# Substitutions in a minibinder against a Micromonosporaceae methyltransferase domain-containing protein

Target sequence: MRGPADGGRRRRRHETGSGPRPCRRRAGRRGRGPGMSAPTVVCPPGDRAALDAFDRALYRASAGARSPLILRDANGREHHADAADWCAGHRPGDSGLLDRCTGATLDVGCGPGRLTEALLRRGRTALGIDVSAAAVRLAQARGATALRRDVFRPLPGRGRWEHVLLADGNVGIGGDPVALLRRCRELLTPDGRVHAELSPPGAGSWAGPATLHTPDPGAAGPVPGGAGPGAPLRWAQVAADDLEALARSSALDVIETWTEEGRWFGTLTAARGAS

Starting binder: MSVLKEFVKTIKGSKQSPKQILEIGSIVNENPGQDPKDIIKLLAVEGLSEDLLEKMEKVVEKSE

All structures and outcomes here are computed from models of the binding interface, not measured.

## Round 1: Leu22Ala + Gly25Ser + Ala44Arg

The binder's Leu22 and Gly25, in helix 2, and Ala44, in helix 3, have no steady contact with the target. With all three replaced, the design is a better predicted binder and becomes the parent. Ala22 and Ser25 stay off the interface, and Arg44 only grazes the target's Arg160, so the contacts don't explain the gain.

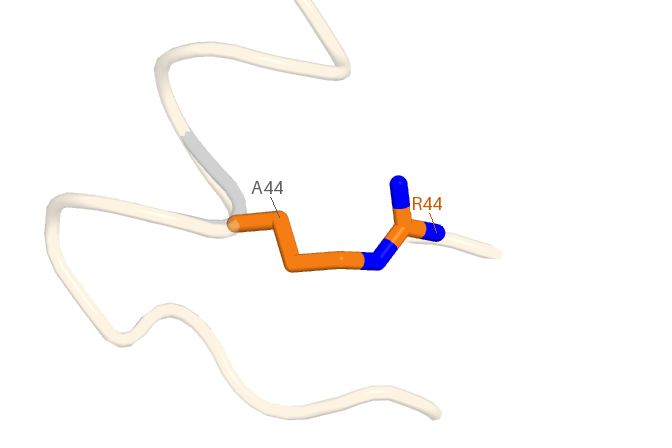
Ala44Arg, with no target residue near enough to draw; close-ups show old side chains in gray, new ones in orange and target residues in blue. These views use one predicted model apiece and draw its polar contacts as dashes; the discussion ignores those that don't recur across predictions.

## Round 2: Leu4Tyr + Gln16Met + Asn31Leu + Glu46Val

Binder residues Leu4 and Gln16 are off the interface. Asn31, in the loop after helix 2, hydrogen-bonds to the target's Gln140 and Ala146 backbone. Glu46, in helix 3, lies against target Pro156 and bonds to the Gly157 backbone.

This variant comes out ahead in the prediction and is the new parent. Leu31 rests on the target's Thr145 and Leu147, while Val46 makes only light contact. The binder's Ile27 gains Leu147, though Glu23 and Ser26 let go of target Arg149. More nonpolar packing plausibly outweighs the lost polar bonds, but no single substitution can be credited.

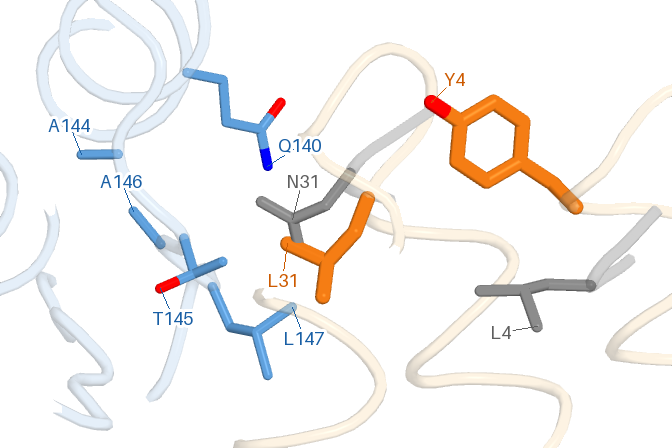
Asn31Leu and Leu4Tyr, with target Gln140, Thr145, Ala146 and Leu147.

## Round 3: Leu31Glu + Asp38Glu + Arg44Lys

In the parent, Leu31 covers the target's Thr145 and Leu147, Asp38 in helix 3 touches Leu120, and Arg44 grazes Arg160. The variant scores far below the parent. The pose shifts, both new glutamates make only faint contact, and Lys44 makes none. A carboxylate is costly to strip of water, so it probably suits the patch under position 31 poorly.

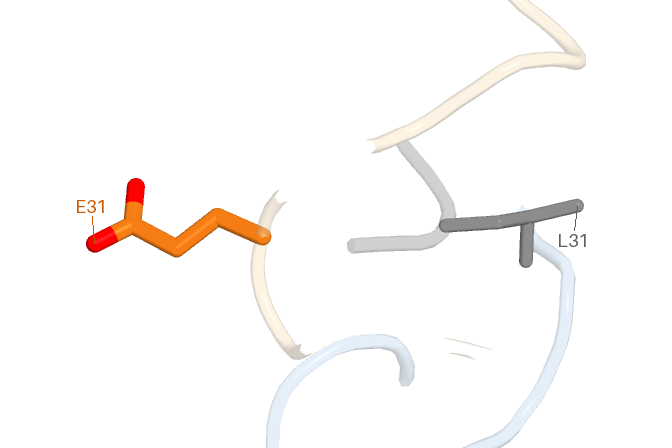
Leu31Glu, with the old binder laid onto the new pose and no target residue in drawing range.

## Round 4: Leu31Phe + Asp38Ser + Lys41Leu + Leu42Phe

Along with Leu31 and Asp38, this changes two more helix 3 residues. Lys41 bonds to the target's Gly123 backbone and leans on Thr125, and Leu42 sits against Leu127 and Trp161.

The predicted effect is negative. Both phenylalanines reach more of the target, but Leu41 cannot make the hydrogen bond, Ser38 hardly reaches Leu120, and the binder's Ile27 loses Leu147. The rings may crowd their neighbours; broader contact is not automatically a better fit.

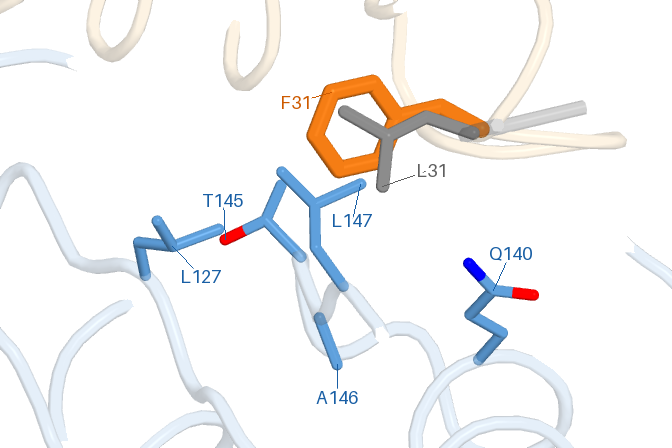
Leu31Phe, with target Leu127, Thr145, Ala146 and Leu147.

## Round 5: Ile27Tyr + Leu31Glu + Asp38Phe + Val45Ile

Ile27, in helix 2, bridges the target's Leu147 and Pro156, and Val45, in helix 3, nestles against Thr125, Arg160 and Trp161. They change together with Leu31 and Asp38.

The result is a much poorer predicted binder. Glu31 forms a salt bridge with target Arg149 and Phe38 finds Leu127 and Thr145, but Tyr27 loses Leu147. In the shifted pose, the binder's Glu30 and Gln34 no longer bond to Gln140. The added bulk may be what displaces it.

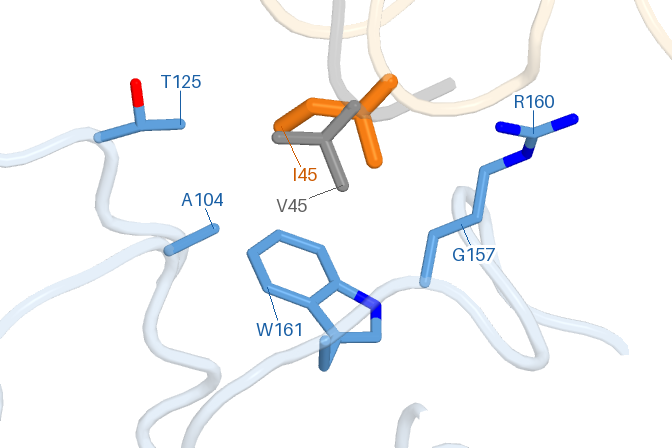
Val45Ile, with target Thr125, Arg160 and Trp161.

## Round 6: Glu30Gln + Leu42Arg + Val45Pro

Glu30, at the end of helix 2, forms a salt bridge with the target's Arg149, touches Leu147 and bonds to Gln140 through its own backbone. Leu42 and Val45 flank target Trp161.

The variant falls far behind in the prediction, and no reliable placement emerges, so there are no new contacts to read. Gln30 lacks the charge for a salt bridge, Arg42 brings charge to a hydrophobic site, and proline tends to break helices. Any of these could contribute.

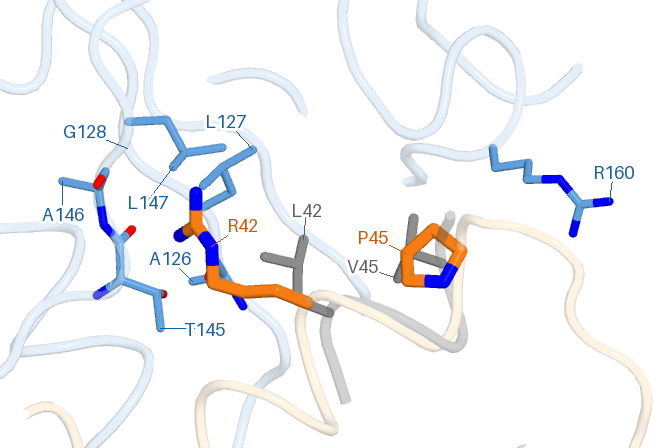
Val45Pro and Leu42Arg laid onto the parent's pose, near target Leu127, Thr145 and Arg160.

## Round 7: Glu30Leu + Lys41Arg + Leu42Asn + Val46Tyr

Here Glu30 is the partner of target Arg149, Lys41 of Gly123, and Leu42 of Leu127 and Trp161; Val46 only brushes the loop around Pro156. The predicted effect is strongly negative.

The pose moves, Leu30 has no salt bridge, and Arg41 makes just glancing contact. Asn42 turns to target Thr125, while Tyr46 takes over Leu127 and Trp161. Covering that hydrophobic patch from another position apparently cannot make up for the losses.

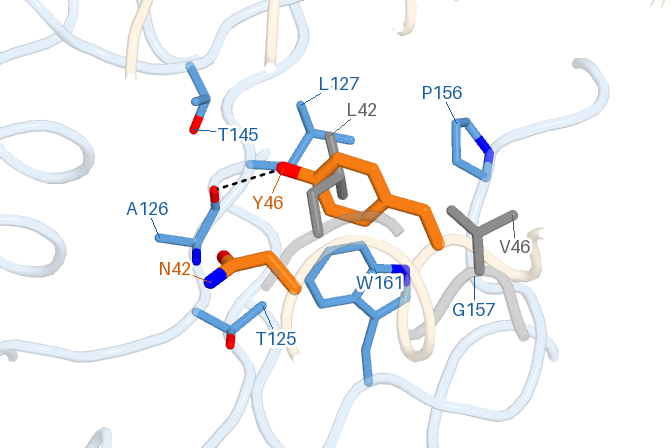
Val46Tyr and Leu42Asn, with target Thr125, Leu127, Pro156 and Trp161.

## Round 8: Ser26Lys + Gln34Val + Asp38Asn + Leu53Val

The binder's Ser26 and Leu53 make no steady contact. Gln34, in the loop before helix 3, bonds to the target's Gln140 backbone and touches Gly143, while Asp38 meets Leu120.

The variant scores level with the parent, which stays. Val34 settles on target Thr145, Asn38 keeps Leu120, and Lys26 sits near the like-charged Arg149. Neither Gln34's hydrogen bond nor Asp38's charge seems essential.

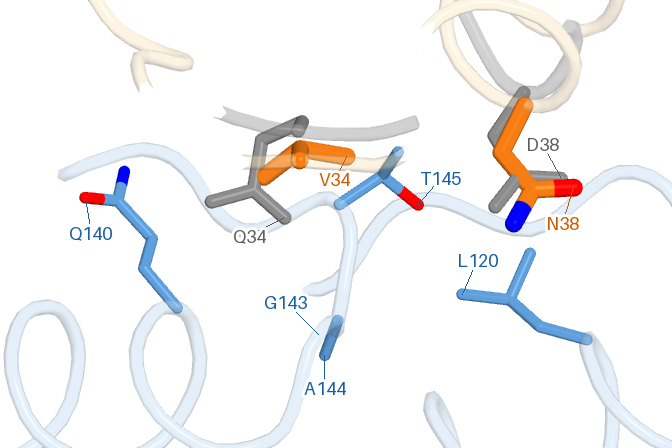
Gln34Val and Asp38Asn, with target Leu120, Gln140, Gly143 and Thr145.

## Round 9: Glu30Arg + Lys41Glu + Arg44Gln + Val45Thr

Glu30 pairs with the target's Arg149, Lys41 bonds to Gly123, Arg44 grazes Arg160, and Val45 touches Trp161. Replacing them gives a far poorer predicted binder, whose position on the target is uncertain. Arg30 would face another positive charge, and Thr45 would put a hydroxyl into a nonpolar contact, though neither effect is isolated.

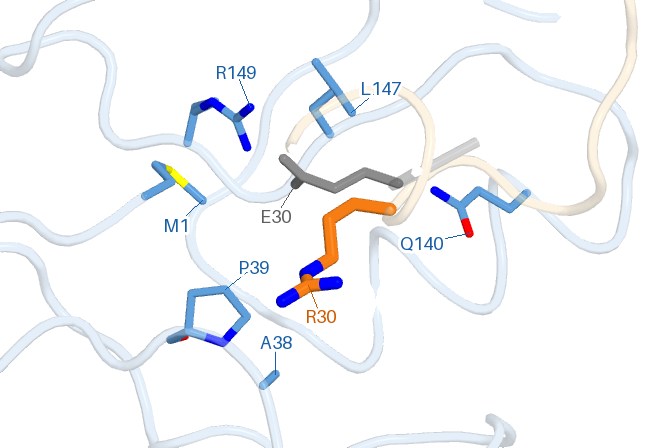
Glu30Arg laid onto the parent's pose, near target Gln140, Leu147 and Arg149.

## Round 10: Leu31Asn + Gln34Met + Leu42Met + Val45Gly

The loop residues Leu31 and Gln34 cover the target from Gln140 to Leu147, while Leu42 and Val45 hold Trp161. This combination scores well below the parent.

Asn31 recovers its original hydrogen bonds and Met34 lies on target Ala144 and Thr145, but the pose shifts. Met42 loses Trp161, and Gly45 has no side chain to fill its site. Weakened helix 3 packing is a likely cause.

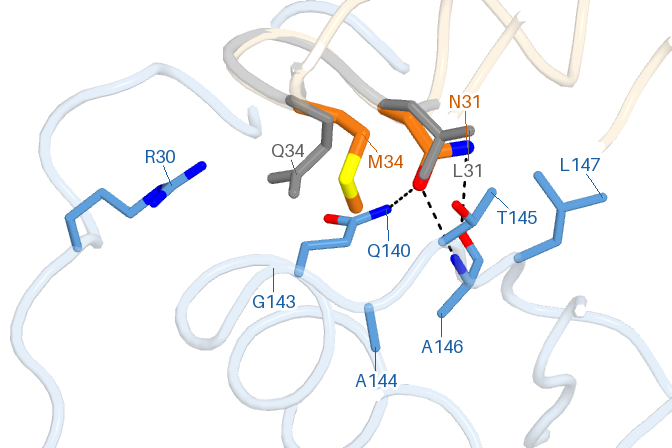
Gln34Met and Leu31Asn, with the old binder laid onto the new pose, beside target Gln140, Ala144, Thr145 and Ala146.

## Round 11: Glu6Lys + Lys41Gln + Val59Ile

Of these binder residues, only Lys41 touches the target, at Gly123 and Thr125. The predicted effect is neutral, and the parent is kept. Gln41 still leans on Thr125 without the Gly123 hydrogen bond, suggesting that this bond and the positive charge are dispensable.

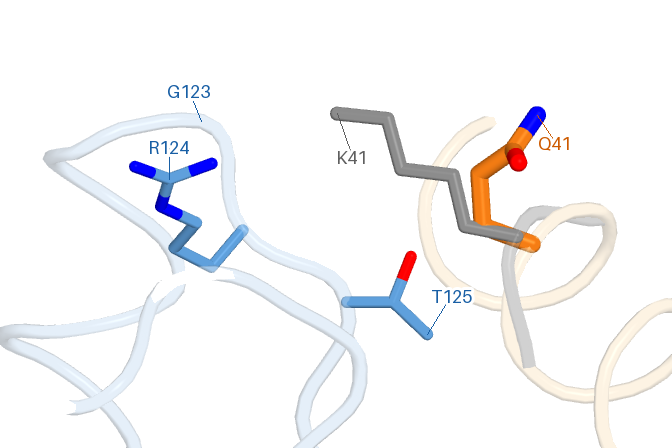
Lys41Gln, with target Gly123, Arg124 and Thr125.

## Round 12: Tyr4Met + Leu31Asn + Lys37Arg + Asp38Asn

Tyr4 and Lys37 are off the interface; Leu31 rests on the target's Thr145 and Leu147, and Asp38 on Leu120. The variant comes out about even, so the parent stands.

Asn31 touches target Thr145 and bonds to the Ala146 backbone, and the binder's Glu23 and Ser26 regain Arg149. This polar arrangement seems a fair substitute for leucine's packing. It also suggests that Asn31 alone does not account for round 10.

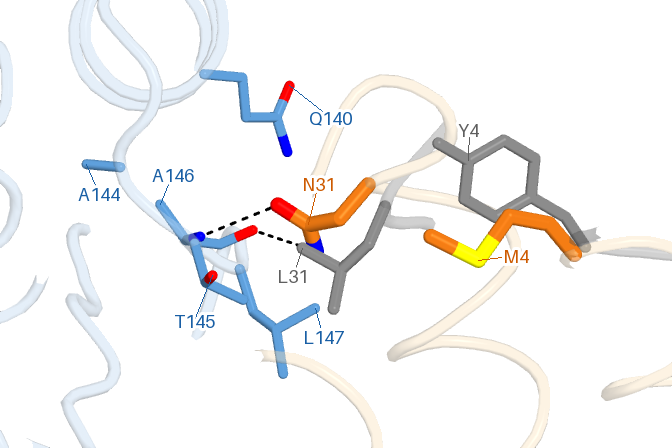
Leu31Asn and Tyr4Met, with target Gln140, Thr145, Ala146 and Leu147.

## Round 13: Ile11Leu + Gln34Ile + Asp35Asn + Asp38Asn

Ile11 and Asp35 have no steady target contact, while Gln34 engages the target's Gln140 and Gly143, and Asp38 its Leu120. The prediction is essentially unchanged, as is the parent. Ile34 covers the same residues without a hydrogen bond, and Asn38 keeps Leu120, so packing appears sufficient at both positions.

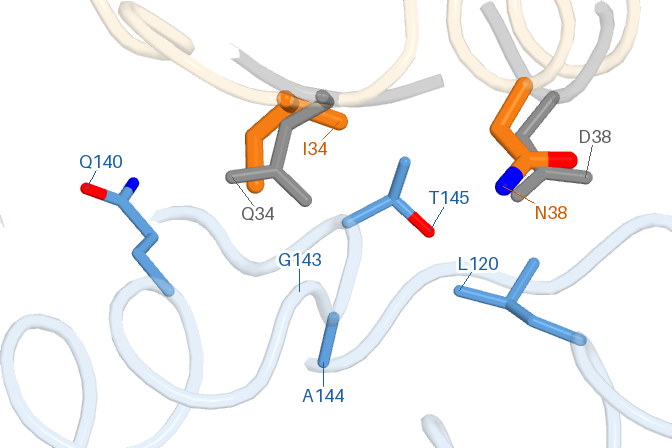
Gln34Ile and Asp38Asn, with target Leu120, Gln140 and Gly143.

## Round 14: Glu30Lys + Leu31Arg + Arg44Gln + Val45Ala

Glu30 and Leu31 hold the target's Arg149 and Leu147, while Arg44 and Val45 lie by Arg160. The predicted effect is large and negative.

In the shifted pose, Lys30 has no steady contact, Arg31 and Gln44 only skim the surface, and Ala45 keeps just a backbone bond to Arg160. Repulsion from Arg149 and the smaller side chain at 45 probably both hurt.

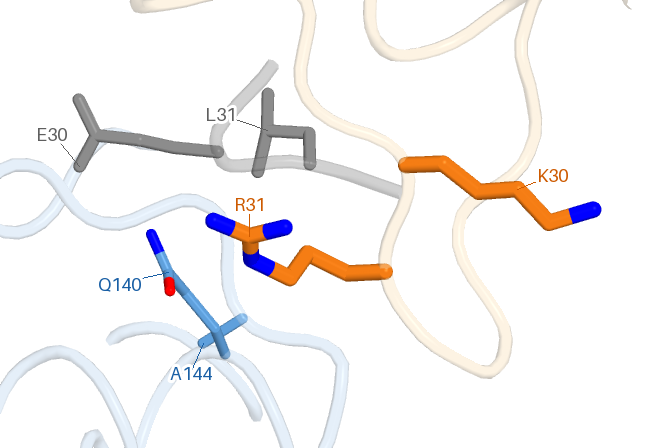
Leu31Arg and Glu30Lys, with the old binder laid onto the new pose, near target Gln140 and Ala144.

## Round 15: Ser25Phe + Asn29Leu + Leu31Gly + Val46Glu

Ser25 and Asn29, in helix 2, are off the interface. Leu31 covers the target's Thr145 and Leu147, and Val46 brushes Pro156. The variant lands far behind the parent in the prediction.

It adopts a different pose in which none of the new residues makes steady contact. Since the starting binder docks with Glu46, the loss of a side chain at 31 is a likelier suspect.

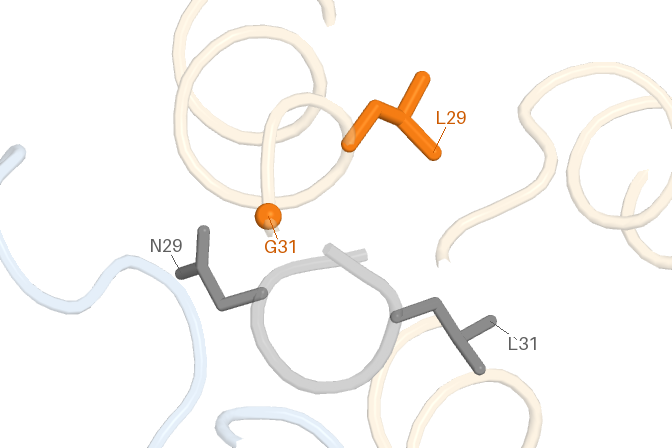
Leu31Gly and Asn29Leu, with the old binder laid onto the new pose and no target residue in drawing range.

## Round 16: Glu30Leu + Leu42Thr + Gly47Pro

Glu30 pairs with the target's Arg149, Leu42 spans Leu127 and Trp161, and Gly47, just past helix 3, grazes Arg160. This is a much poorer predicted binder.

Leu30 takes over target Thr145 and Leu147 as the pose shifts and the binder's Leu31 loses them. Pro47 rests on Arg160, but Thr42 no longer reaches Trp161. As in round 7, the salt bridge and Leu42 go together, so their costs cannot be separated.

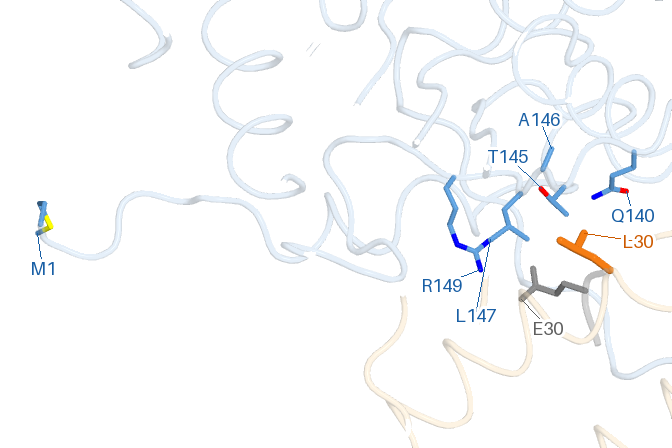
Glu30Leu, with target Gln140, Thr145, Leu147 and Arg149.

## Round 17: Leu31Arg + Gln34His + Asp38Ala

These binder residues touch the target's Thr145 and Leu147, Gln140 and Gly143, and Leu120, respectively. The variant scores far below the parent. The binder shifts, Arg31 moves to Gly143, and His34 and Ala38 lose steady contact. Arginine probably fits position 31 badly, and alanine may be too short to reach Leu120.

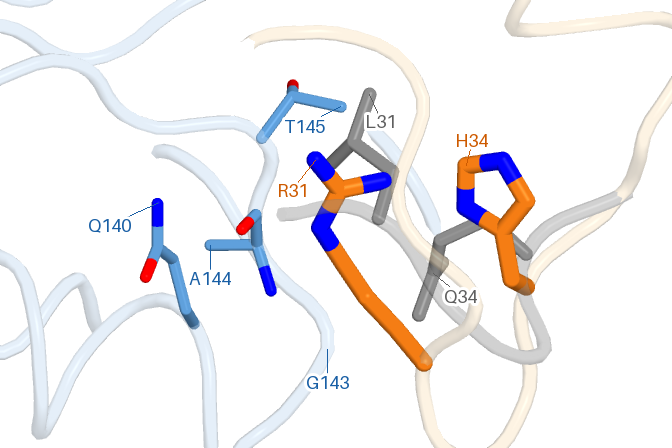
Leu31Arg and Gln34His, with the old binder laid onto the new pose, beside target Gln140, Gly143 and Thr145.

## Round 18: Ile27Pro + Leu31Gln + Asp38Lys + Val45Ile

Ile27 and Leu31 share the target's Leu147, with Ile27 also on Pro156; Asp38 meets Leu120 and Val45 meets Trp161. The prediction puts this variant far behind.

Gln31, Lys38 and Ile45 all keep their predecessors' partners and add others, while Pro27 loses target Pro156 and the binder's Gln34 leaves Gln140. The contacts hardly explain so large a drop, though proline may distort helix 2.

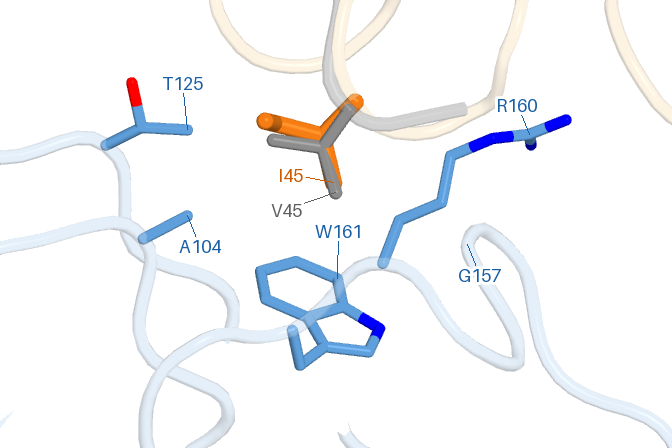
Val45Ile, with target Ala104, Thr125, Arg160 and Trp161.

## What this target wants from a binder

The best design is the round 2 parent, carrying Leu22Ala + Gly25Ser + Ala44Arg and Leu4Tyr + Gln16Met + Asn31Leu + Glu46Val. It is a far better predicted binder than the start, with a confidently modelled interface.

Final binder: MSVYKEFVKTIKGSKMSPKQIAEISSIVNELPGQDPKDIIKLLRVVGLSEDLLEKMEKVVEKSE

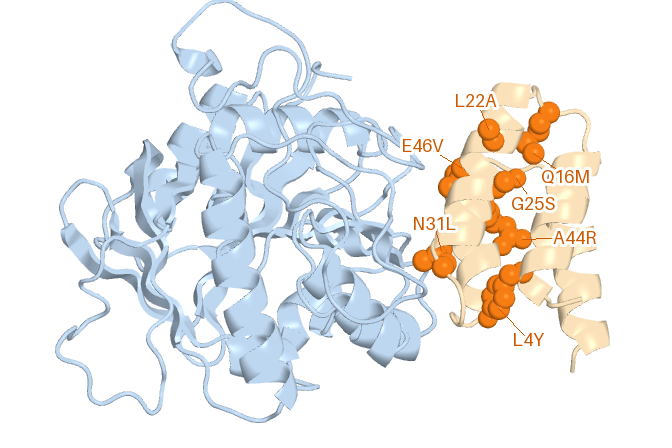
The final complex, with the target in pale blue, the binder in pale orange and side chains that differ from the start as orange spheres.

The predictions favor medium-sized aliphatic side chains on the target's hydrophobic surface: Ile27 on Leu147 and Pro156, Leu42 on Leu127 and Trp161, and Val45 on Thr125, Arg160 and Trp161. They also favor Glu30 opposite target Arg149. Every variant altering one of these binder positions falls behind, although always with other substitutions alongside.

At binder position 31, leucine suits the target's Thr145 and Leu147, and asparagine is a workable alternative. The edges are more forgiving: position 34 accepts glutamine, valine or isoleucine, 38 accepts aspartate or asparagine, and 41 accepts lysine or glutamine.

The predictions argue against positive charge at 30, charge or glycine at 31, polar residues at 42, shrinking 45, and proline within the contacting helices. Aromatic rings and extra contacts bring no predicted gain in the combinations tried, so keeping the existing fit looks more useful than enlarging it.